Student: The target is Immunity protein 53 from Bacteroidota, possibly a single domain of it: MNQGTEERLKEYSWHDCPVYSFKFDDNFSLDIDYILEWKLEKGNSYKYLIAPASLEFIEVTALKINIETSFVNGFEIDRIEYSNGTWGIYLQEGKIEFKAKDFLQKIRKDPIWKTNQFLSEIERN

The starting nanobody, numbered sequentially, is: QVQLVESGGALVQPGGSLRLSCAASGFIVSSTSMRWYRQAPGKEREWVAGMRAIGGSTSYEDSVKGRFTISRDDARNTVYLQMNSLKPEDTAVYYCNVRLPEEYWGQGTQVTVSS

The two are predicted to dock like this:
């Protein structure tokens, strides 16, 4: 069964996901730590189910990147917005805007439970 | 139960300093992204500063860069906002915020900058 882009977007929640790289190939893609679940543990703690993921955007045009930061470690996604072929990736450090036909996210390794909202280099790679 | 309790707001003169605290319970501050917002009278709530889970990296709204510093004390599970060189336009109720995945807000602390 086919699902439209907007319907498939409802299956995803990107807030607070770290971004490690942007790639400009045939597609525009992001390397992220994707948080699949937030689980409240007994006591005063949460656990997070996290996997490294590739988030790709298909047939990207009209790309604008406006990011300003005094640091180089980890950007985080605040939200991703989509309306009729126009995309916005919003970070606390700025935004990336473009047109694209579709998106695809692939998990690169089996998810693991963490007490932090991010993976280590070994866990990611 | 997630709770956020802000404190430290006060009346100060322009050029003064304050340190706000956000005591958190129900989650571990150092493992989540934490944010400060403020709301001036008659205005929408606006983002002021953030501290990311990864690396503890910080970011700031343009008007507070160089004057405000977000930090945390992991042992006390508390986030701080150090505010220096305060201006009348910094007058607002200040809130801390976390998303797990629902948004949680404290009740806020009033900062008033007036001579």
């Amino acid at each position: 069964m086919n699902q439209g882009t907007e319907e498939r977007l409802k299956e995803y929640s990107w807030h607070d996901c770290p971004v490690y790289s942007f790639k400009f190939d045939d597609n525009f893609s992001l390397d992220i730590d994707y948080i699949l679940e937030w689980k409240l543990e007994k006591g005063n703690s949460y656990k997070y189910l996290i996997a490294p993921a590739s988030l790709e955007f298909i047939e990207v045009t009209a790309l604008k990147i406006n990011i300003e930061t005094s640091f180089v470690n980890g950007f985080e996604i605040d939200r991703i917005e989509y309306s009729n072929g126009t995309w916005g990736i919003y970070l606390q450090e700025g935004k990336i805007e473009f047109k694209a036909k579709d998106f695809l996210q692939k998990i690169r390794k089996d998810p693991i439970w963490k007490t932090n909202q991010f993976l280590s280099e070994i866990e990611r790679n | 139960q997630v709770q956020l309790v802000e404190s430290g707001g006060a009346l100060v003169q322009p050029g003064g300093s304050l340190r706000l605290s956000c005591a958190a319970s129900g989650f571990i501050v150092s493992s989540t992204s934490m944010r400060w917002y403020r709301q001036a009278p008659g205005k929408e709530r606006e983002w002021v500063a953030g501290m990311r889970a990864i690396g503890g990296s910080t970011s700031y709204e343009d008007s507070v860069k160089g004057r405000f510093t977000i930090s945390r004390d992991d042992a006390r599970n508390t986030v701080y906002l150090q505010m220096n060189s305060l201006k009348p336009e910094d007058t607002a109720v200040y809130y801390c915020n976390v998303r797990l995945p629902e948004e949680y807000w404290g009740q806020g602390t009033q900062v008033t900058v007036s001579s």

All structures and binding outcomes here are computed, not measured.

What happens with asparagine in place of the binder's Gly26, in CDR1?

Tutor: The mutation is predicted to be neutral. Glycine only grazes the target, whereas asparagine rests against the target's Asn44 and hydrogen-bonds to it. The new contact brings no clear gain, so the starting design remains the parent.

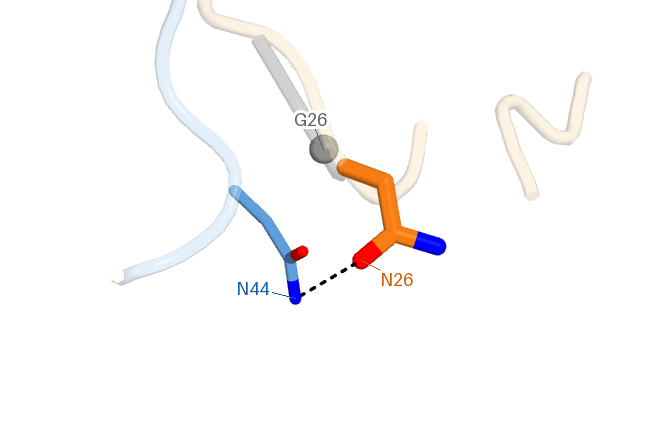
Asparagine in place of Gly26 near target Asn44, with old side chains gray, new ones orange and target residues blue. Each close-up shows one of several predicted models, with close polar atoms joined by dashes; the description keeps to bonds found in a majority of the models.

Student: And tryptophan's smaller aromatic cousin, tyrosine, in place of Ala53 in CDR2?

Tutor: Predicted binding is reduced. Alanine sits against the target's Phe118, and the variant cannot be placed reliably. Perhaps the ring is too bulky for that space. We keep alanine.

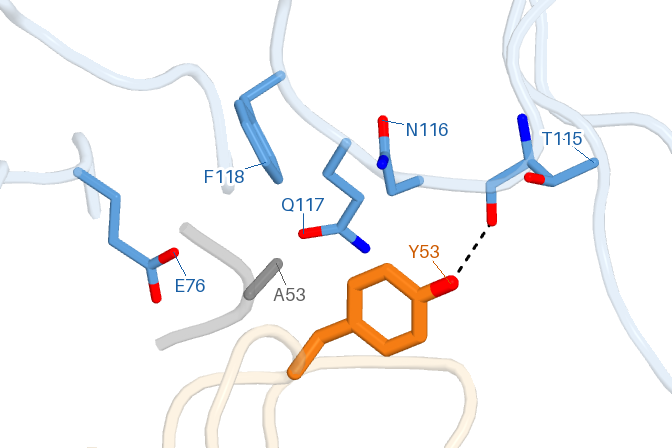
Tyrosine in place of Ala53, with target Glu76, Gln117 and Phe118.

Student: What about glutamate in place of Arg35, in CDR1?

Tutor: That is computed to be unfavorable and is dropped. Arginine forms a salt bridge with the target's Asp16. The variant's pose is uncertain, but reversing the charge plausibly turns attraction into repulsion.

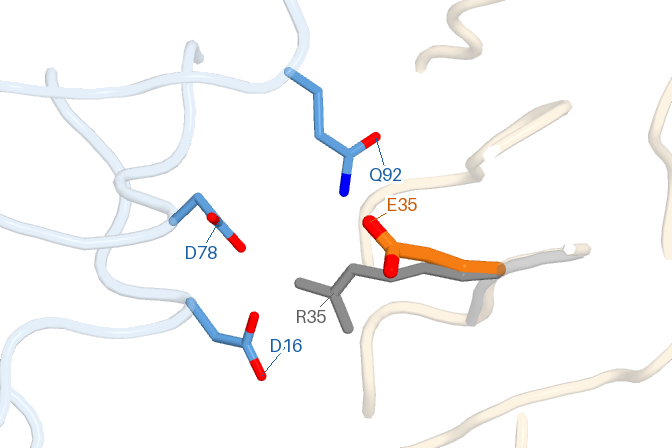
Glutamate in place of Arg35, overlaid on the parent's pose, with target Asp16, Asp78 and Gln92.

Student: Suppose we put alanine in place of Gly26 and arginine in place of Pro101, in CDR3.

Tutor: The pair is predicted to be beneficial and becomes the parent. Alanine settles against the target's Asn44, while arginine keeps proline's contact with the target's Trp38. Elsewhere, the binder's Leu100 gains a backbone hydrogen bond to target His15, and its Asp62 is no longer near the like-charged target Glu68. A small shift in fit may help, but neither mutation can be credited alone.

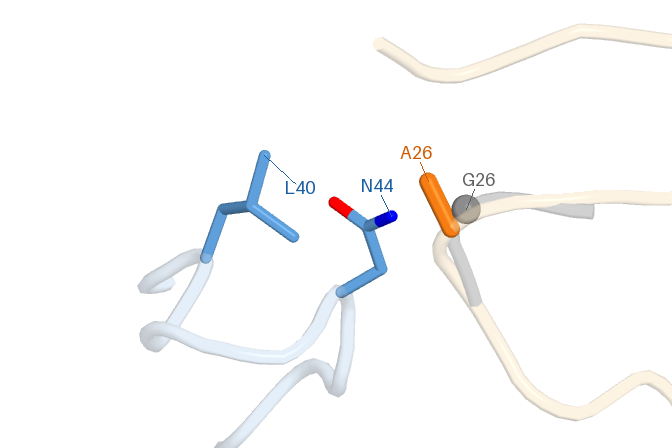
Alanine in place of Gly26, with target Leu40 and Asn44.

Student: How does aspartate in place of Arg35 fare?

Tutor: It is predicted to be strongly deleterious, so arginine stays. No dependable pose emerges. As with glutamate, an acid replaces the salt-bridge partner of the target's Asp16, which suggests that this spot disfavors negative charge.

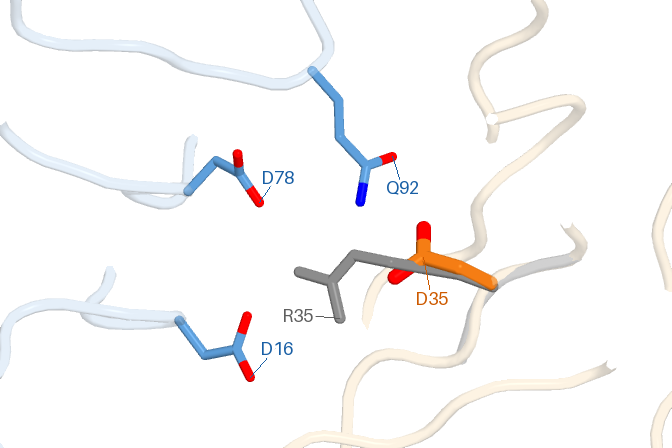
Aspartate in place of Arg35, overlaid on the parent's pose, with target Asp16, Asp78 and Gln92.

Student: Next, glutamine in place of Thr32 in CDR1, with serine in place of Arg99 in CDR3?

Tutor: Predicted binding is greatly reduced, and we keep neither. In the parent, threonine touches the target's Gln117, while arginine lies against target His15 and bridges to Asp16 and Asp78. Serine cannot supply that charge, but the variant has no trustworthy pose and glutamine may share the blame.

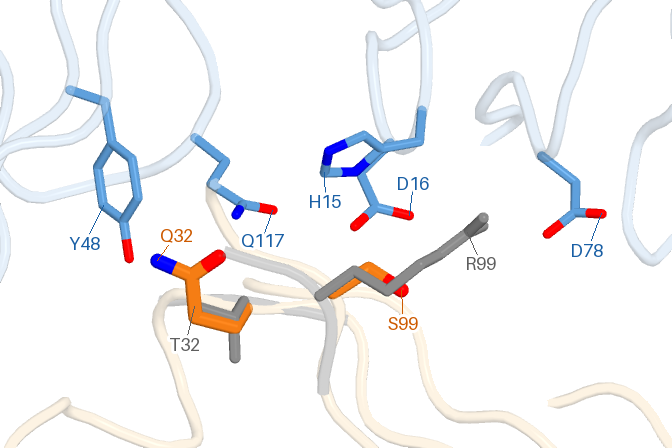
Serine in place of Arg99 and glutamine in place of Thr32, overlaid on the parent's pose, with target His15, Asp16, Asp78 and Gln117.

Student: What does leucine in place of Phe27, in CDR1, do?

Tutor: It leaves predicted binding essentially unchanged. The ring's contact with the target's Tyr46 gives way to a backbone hydrogen bond with target Asn44, and the binder's Thr32 gains a hydrogen bond to target Gln117. These may offset each other. The parent keeps phenylalanine.

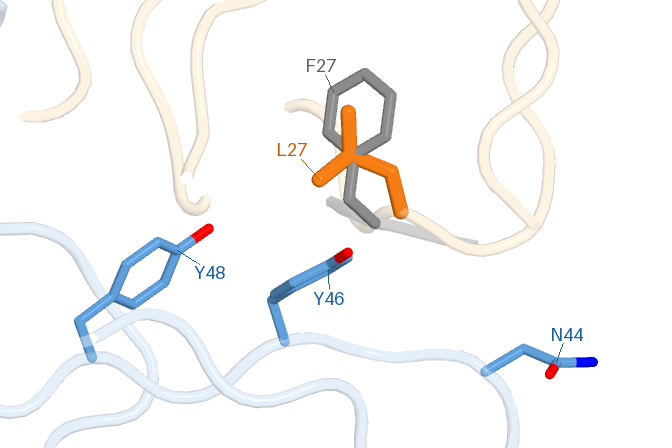
Leucine in place of Phe27, with target Asn44, Tyr46 and Tyr48.

Student: And aspartate in place of Leu100, in CDR3?

Tutor: This is computed to be highly unfavorable and is discarded. Leucine nestles among the target's Trp38, Tyr46 and Tyr48. The variant's placement is unclear, but burying a charge among aromatic rings would probably be costly.

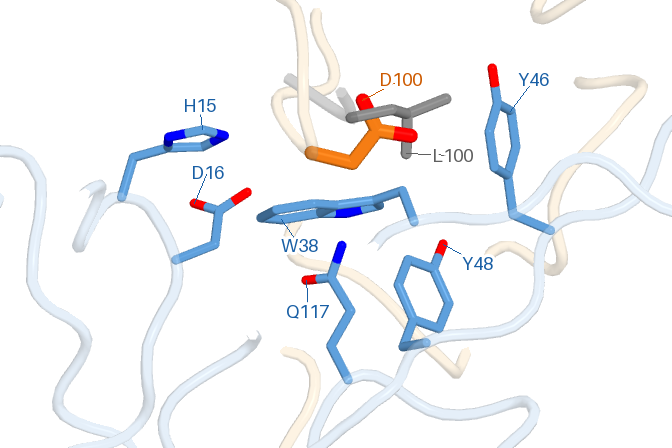
Aspartate in place of Leu100, with target His15, Trp38, Tyr46 and Tyr48.

Student: What about histidine in place of Arg52, in CDR2?

Tutor: Predicted binding is improved, and histidine is carried forward. Arginine touches the target's Glu76 and Gln92 and forms a salt bridge with Glu93. Histidine contacts all three plus Phe71, and hydrogen-bonds to both glutamates. A compact polar ring seems to suit this mix of acidic and aromatic neighbors better.

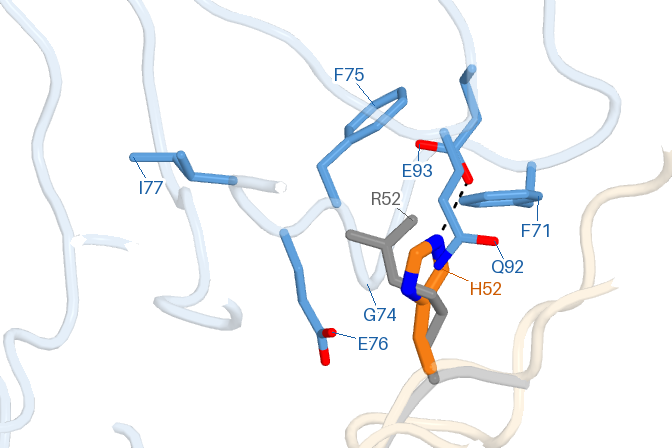
Histidine in place of Arg52, with target Phe71, Glu76, Gln92 and Glu93.

Student: Now isoleucine in place of Thr58 in CDR2, together with methionine in place of Leu100?

Tutor: Together they are predicted to be strongly deleterious, so the parent stands. Either residue at binder position 58 only brushes the target's Phe71. Methionine retains leucine's contacts with target His15, Trp38 and Tyr46 but loses Tyr48. That may contribute, though it hardly explains so large a drop, and the two effects cannot be separated.

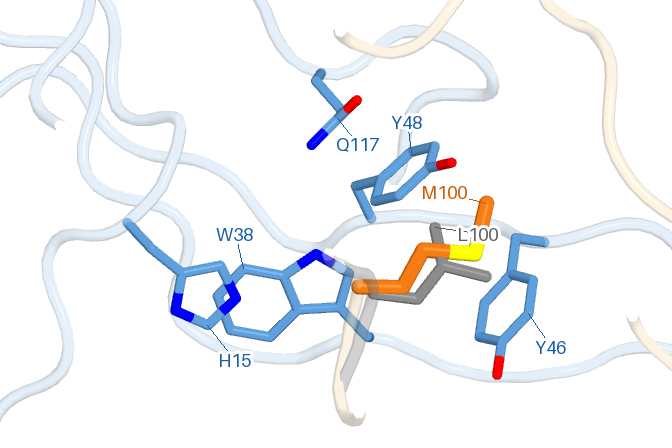
Methionine in place of Leu100, with target His15, Trp38, Tyr46 and Tyr48.

Student: How about glutamine in place of Arg35 and serine in place of Tyr104, in CDR3?

Tutor: Predicted binding is sharply reduced, and both are dropped. The variant finds no convincing pose. Uncharged glutamine cannot replace the salt bridge to the target's Asp16, consistent with the earlier losses at this position. Tyrosine has no consistent target contact, but replacing it could still disturb the binder's loop.

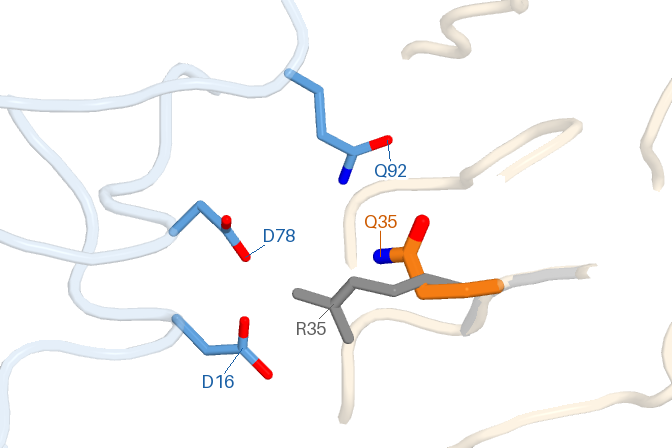
Glutamine in place of Arg35, overlaid on the parent's pose, with target Asp16, Asp78 and Gln92.

Student: What follows from lysine in place of both Ala53 and Ser59, in CDR2?

Tutor: The combination is computed to be very unfavorable and is not kept. Alanine touches the target's Phe118 and makes a backbone hydrogen bond to Glu76, while serine hydrogen-bonds to target Glu93. Despite those nearby acids, the lysines yield no reliable pose. Crowding at binder position 53 would fit the tyrosine result, though either lysine could be responsible.

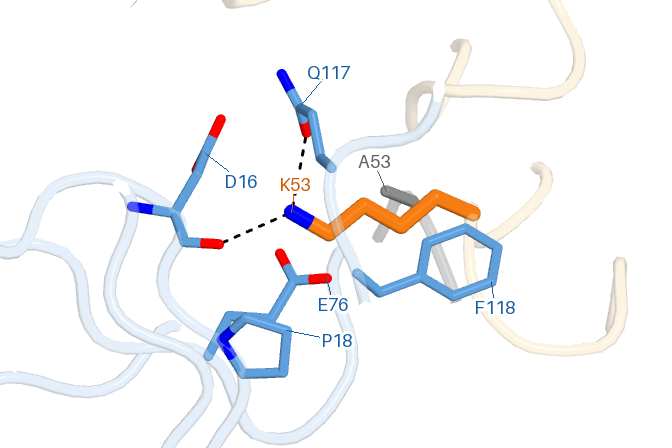
Lysine in place of Ala53, with target Pro18, Glu76 and Phe118.

Student: And lysine in place of Arg99?

Tutor: This one is predicted to be neutral, and arginine remains. Lysine keeps the contact with the target's His15 and the salt bridge to Asp78, but loses the bridge to Asp16. Apparently that second bridge is dispensable while the positive charge is preserved.

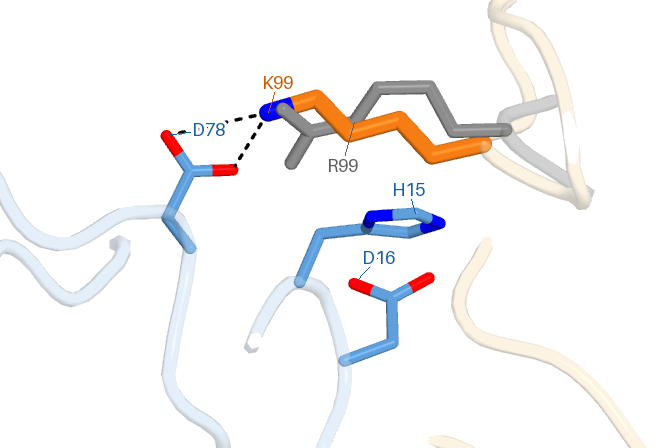
Lysine in place of Arg99, with target His15, Asp16 and Asp78.

Student: What about arginine in place of Ile54, in CDR2?

Tutor: The mutation is computed to be favorable and joins the parent. Isoleucine touches the target's Pro18, Tyr20, Gly74 and Phe118. Arginine keeps the two aromatic contacts and adds hydrogen bonds to target Asn73 and the backbone of Val19. Its long stem probably stands in for isoleucine while its tip reaches polar partners.

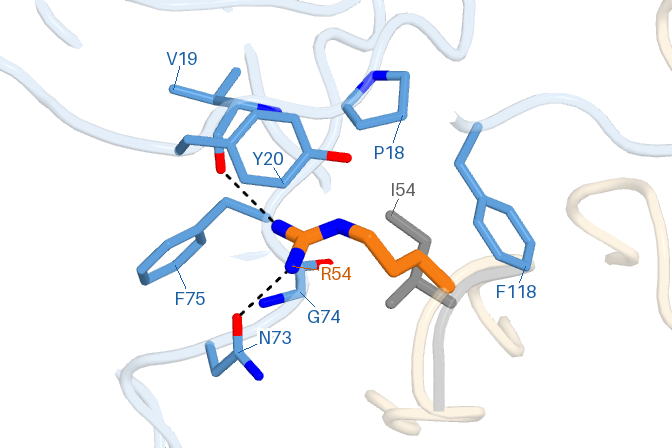
Arginine in place of Ile54, with target Val19, Tyr20, Asn73 and Phe118.

Student: Then threonine in place of Ser59, with tyrosine in place of Leu100?

Tutor: Predicted binding is much reduced, so neither is adopted. Threonine keeps the hydrogen bond to the target's Glu93 and adds contact with Gln92. Tyrosine keeps leucine's partners and adds target Trp38, which leucine does not reach in this parent. Elsewhere, the binder's Phe27 loses target Tyr46, and contacts around target Gln117 rearrange. These changes do not clearly explain the loss.

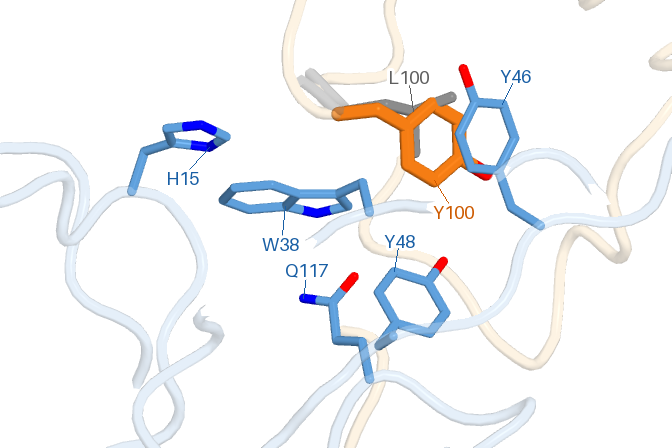
Tyrosine in place of Leu100, with target His15, Trp38, Tyr46 and Tyr48.

Student: And isoleucine in place of Gly50, in CDR2?

Tutor: It is predicted to be beneficial, and we keep it. Glycine scarcely reaches the target's Gln92, whereas isoleucine rests against it, probably filling a gap. The binder's His52 gives up that contact, but its Arg35 gains a salt bridge to target Glu76, and its Gln1 and Ala26 gain backbone hydrogen bonds to target Asn44 and Tyr46, respectively.

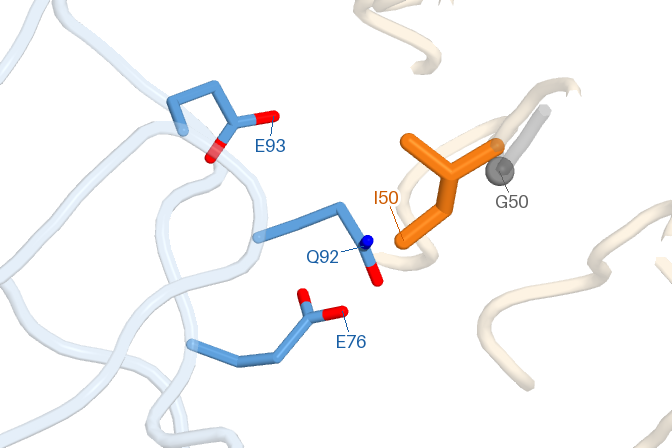
Isoleucine in place of Gly50, with target Glu76, Gln92 and Glu93.

Student: Which design comes out best overall?

Tutor: This one, carrying Ala26, Ile50, His52, Arg54 and Arg101: QVQLVESGGALVQPGGSLRLSCAASAFIVSSTSMRWYRQAPGKEREWVAIMHARGGSTSYEDSVKGRFTISRDDARNTVYLQMNSLKPEDTAVYYCNVRLREEYWGQGTQVTVSS

Its predicted binding is greatly improved over the start, though the modelled interface is only moderately certain.

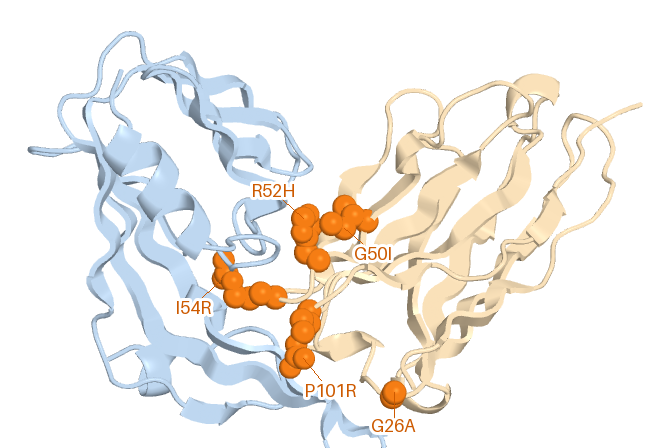
The final complex, with the target pale blue, the binder pale orange and the changed side chains as orange spheres.

Student: So what does this target want from a binder?

Tutor: The predictions favor positive charge facing the target's Asp16, Glu76 and Asp78, supplied by arginine at binder position 35 and arginine or lysine at 99. They favor leucine at binder position 100, against target Tyr46 and Tyr48. In CDR2, they favor isoleucine at 50 beside target Gln92, histidine at 52 bonding to the target's glutamates, and a small alanine at 53 and an arginine at 54 beside target Phe118. Binder Ala26 and Arg101 are supported only as a pair.

They argue against acids at binder positions 35 and 100, and against bulk at 53. Methionine and tyrosine at 100 are also suspect, although each appears only alongside another mutation.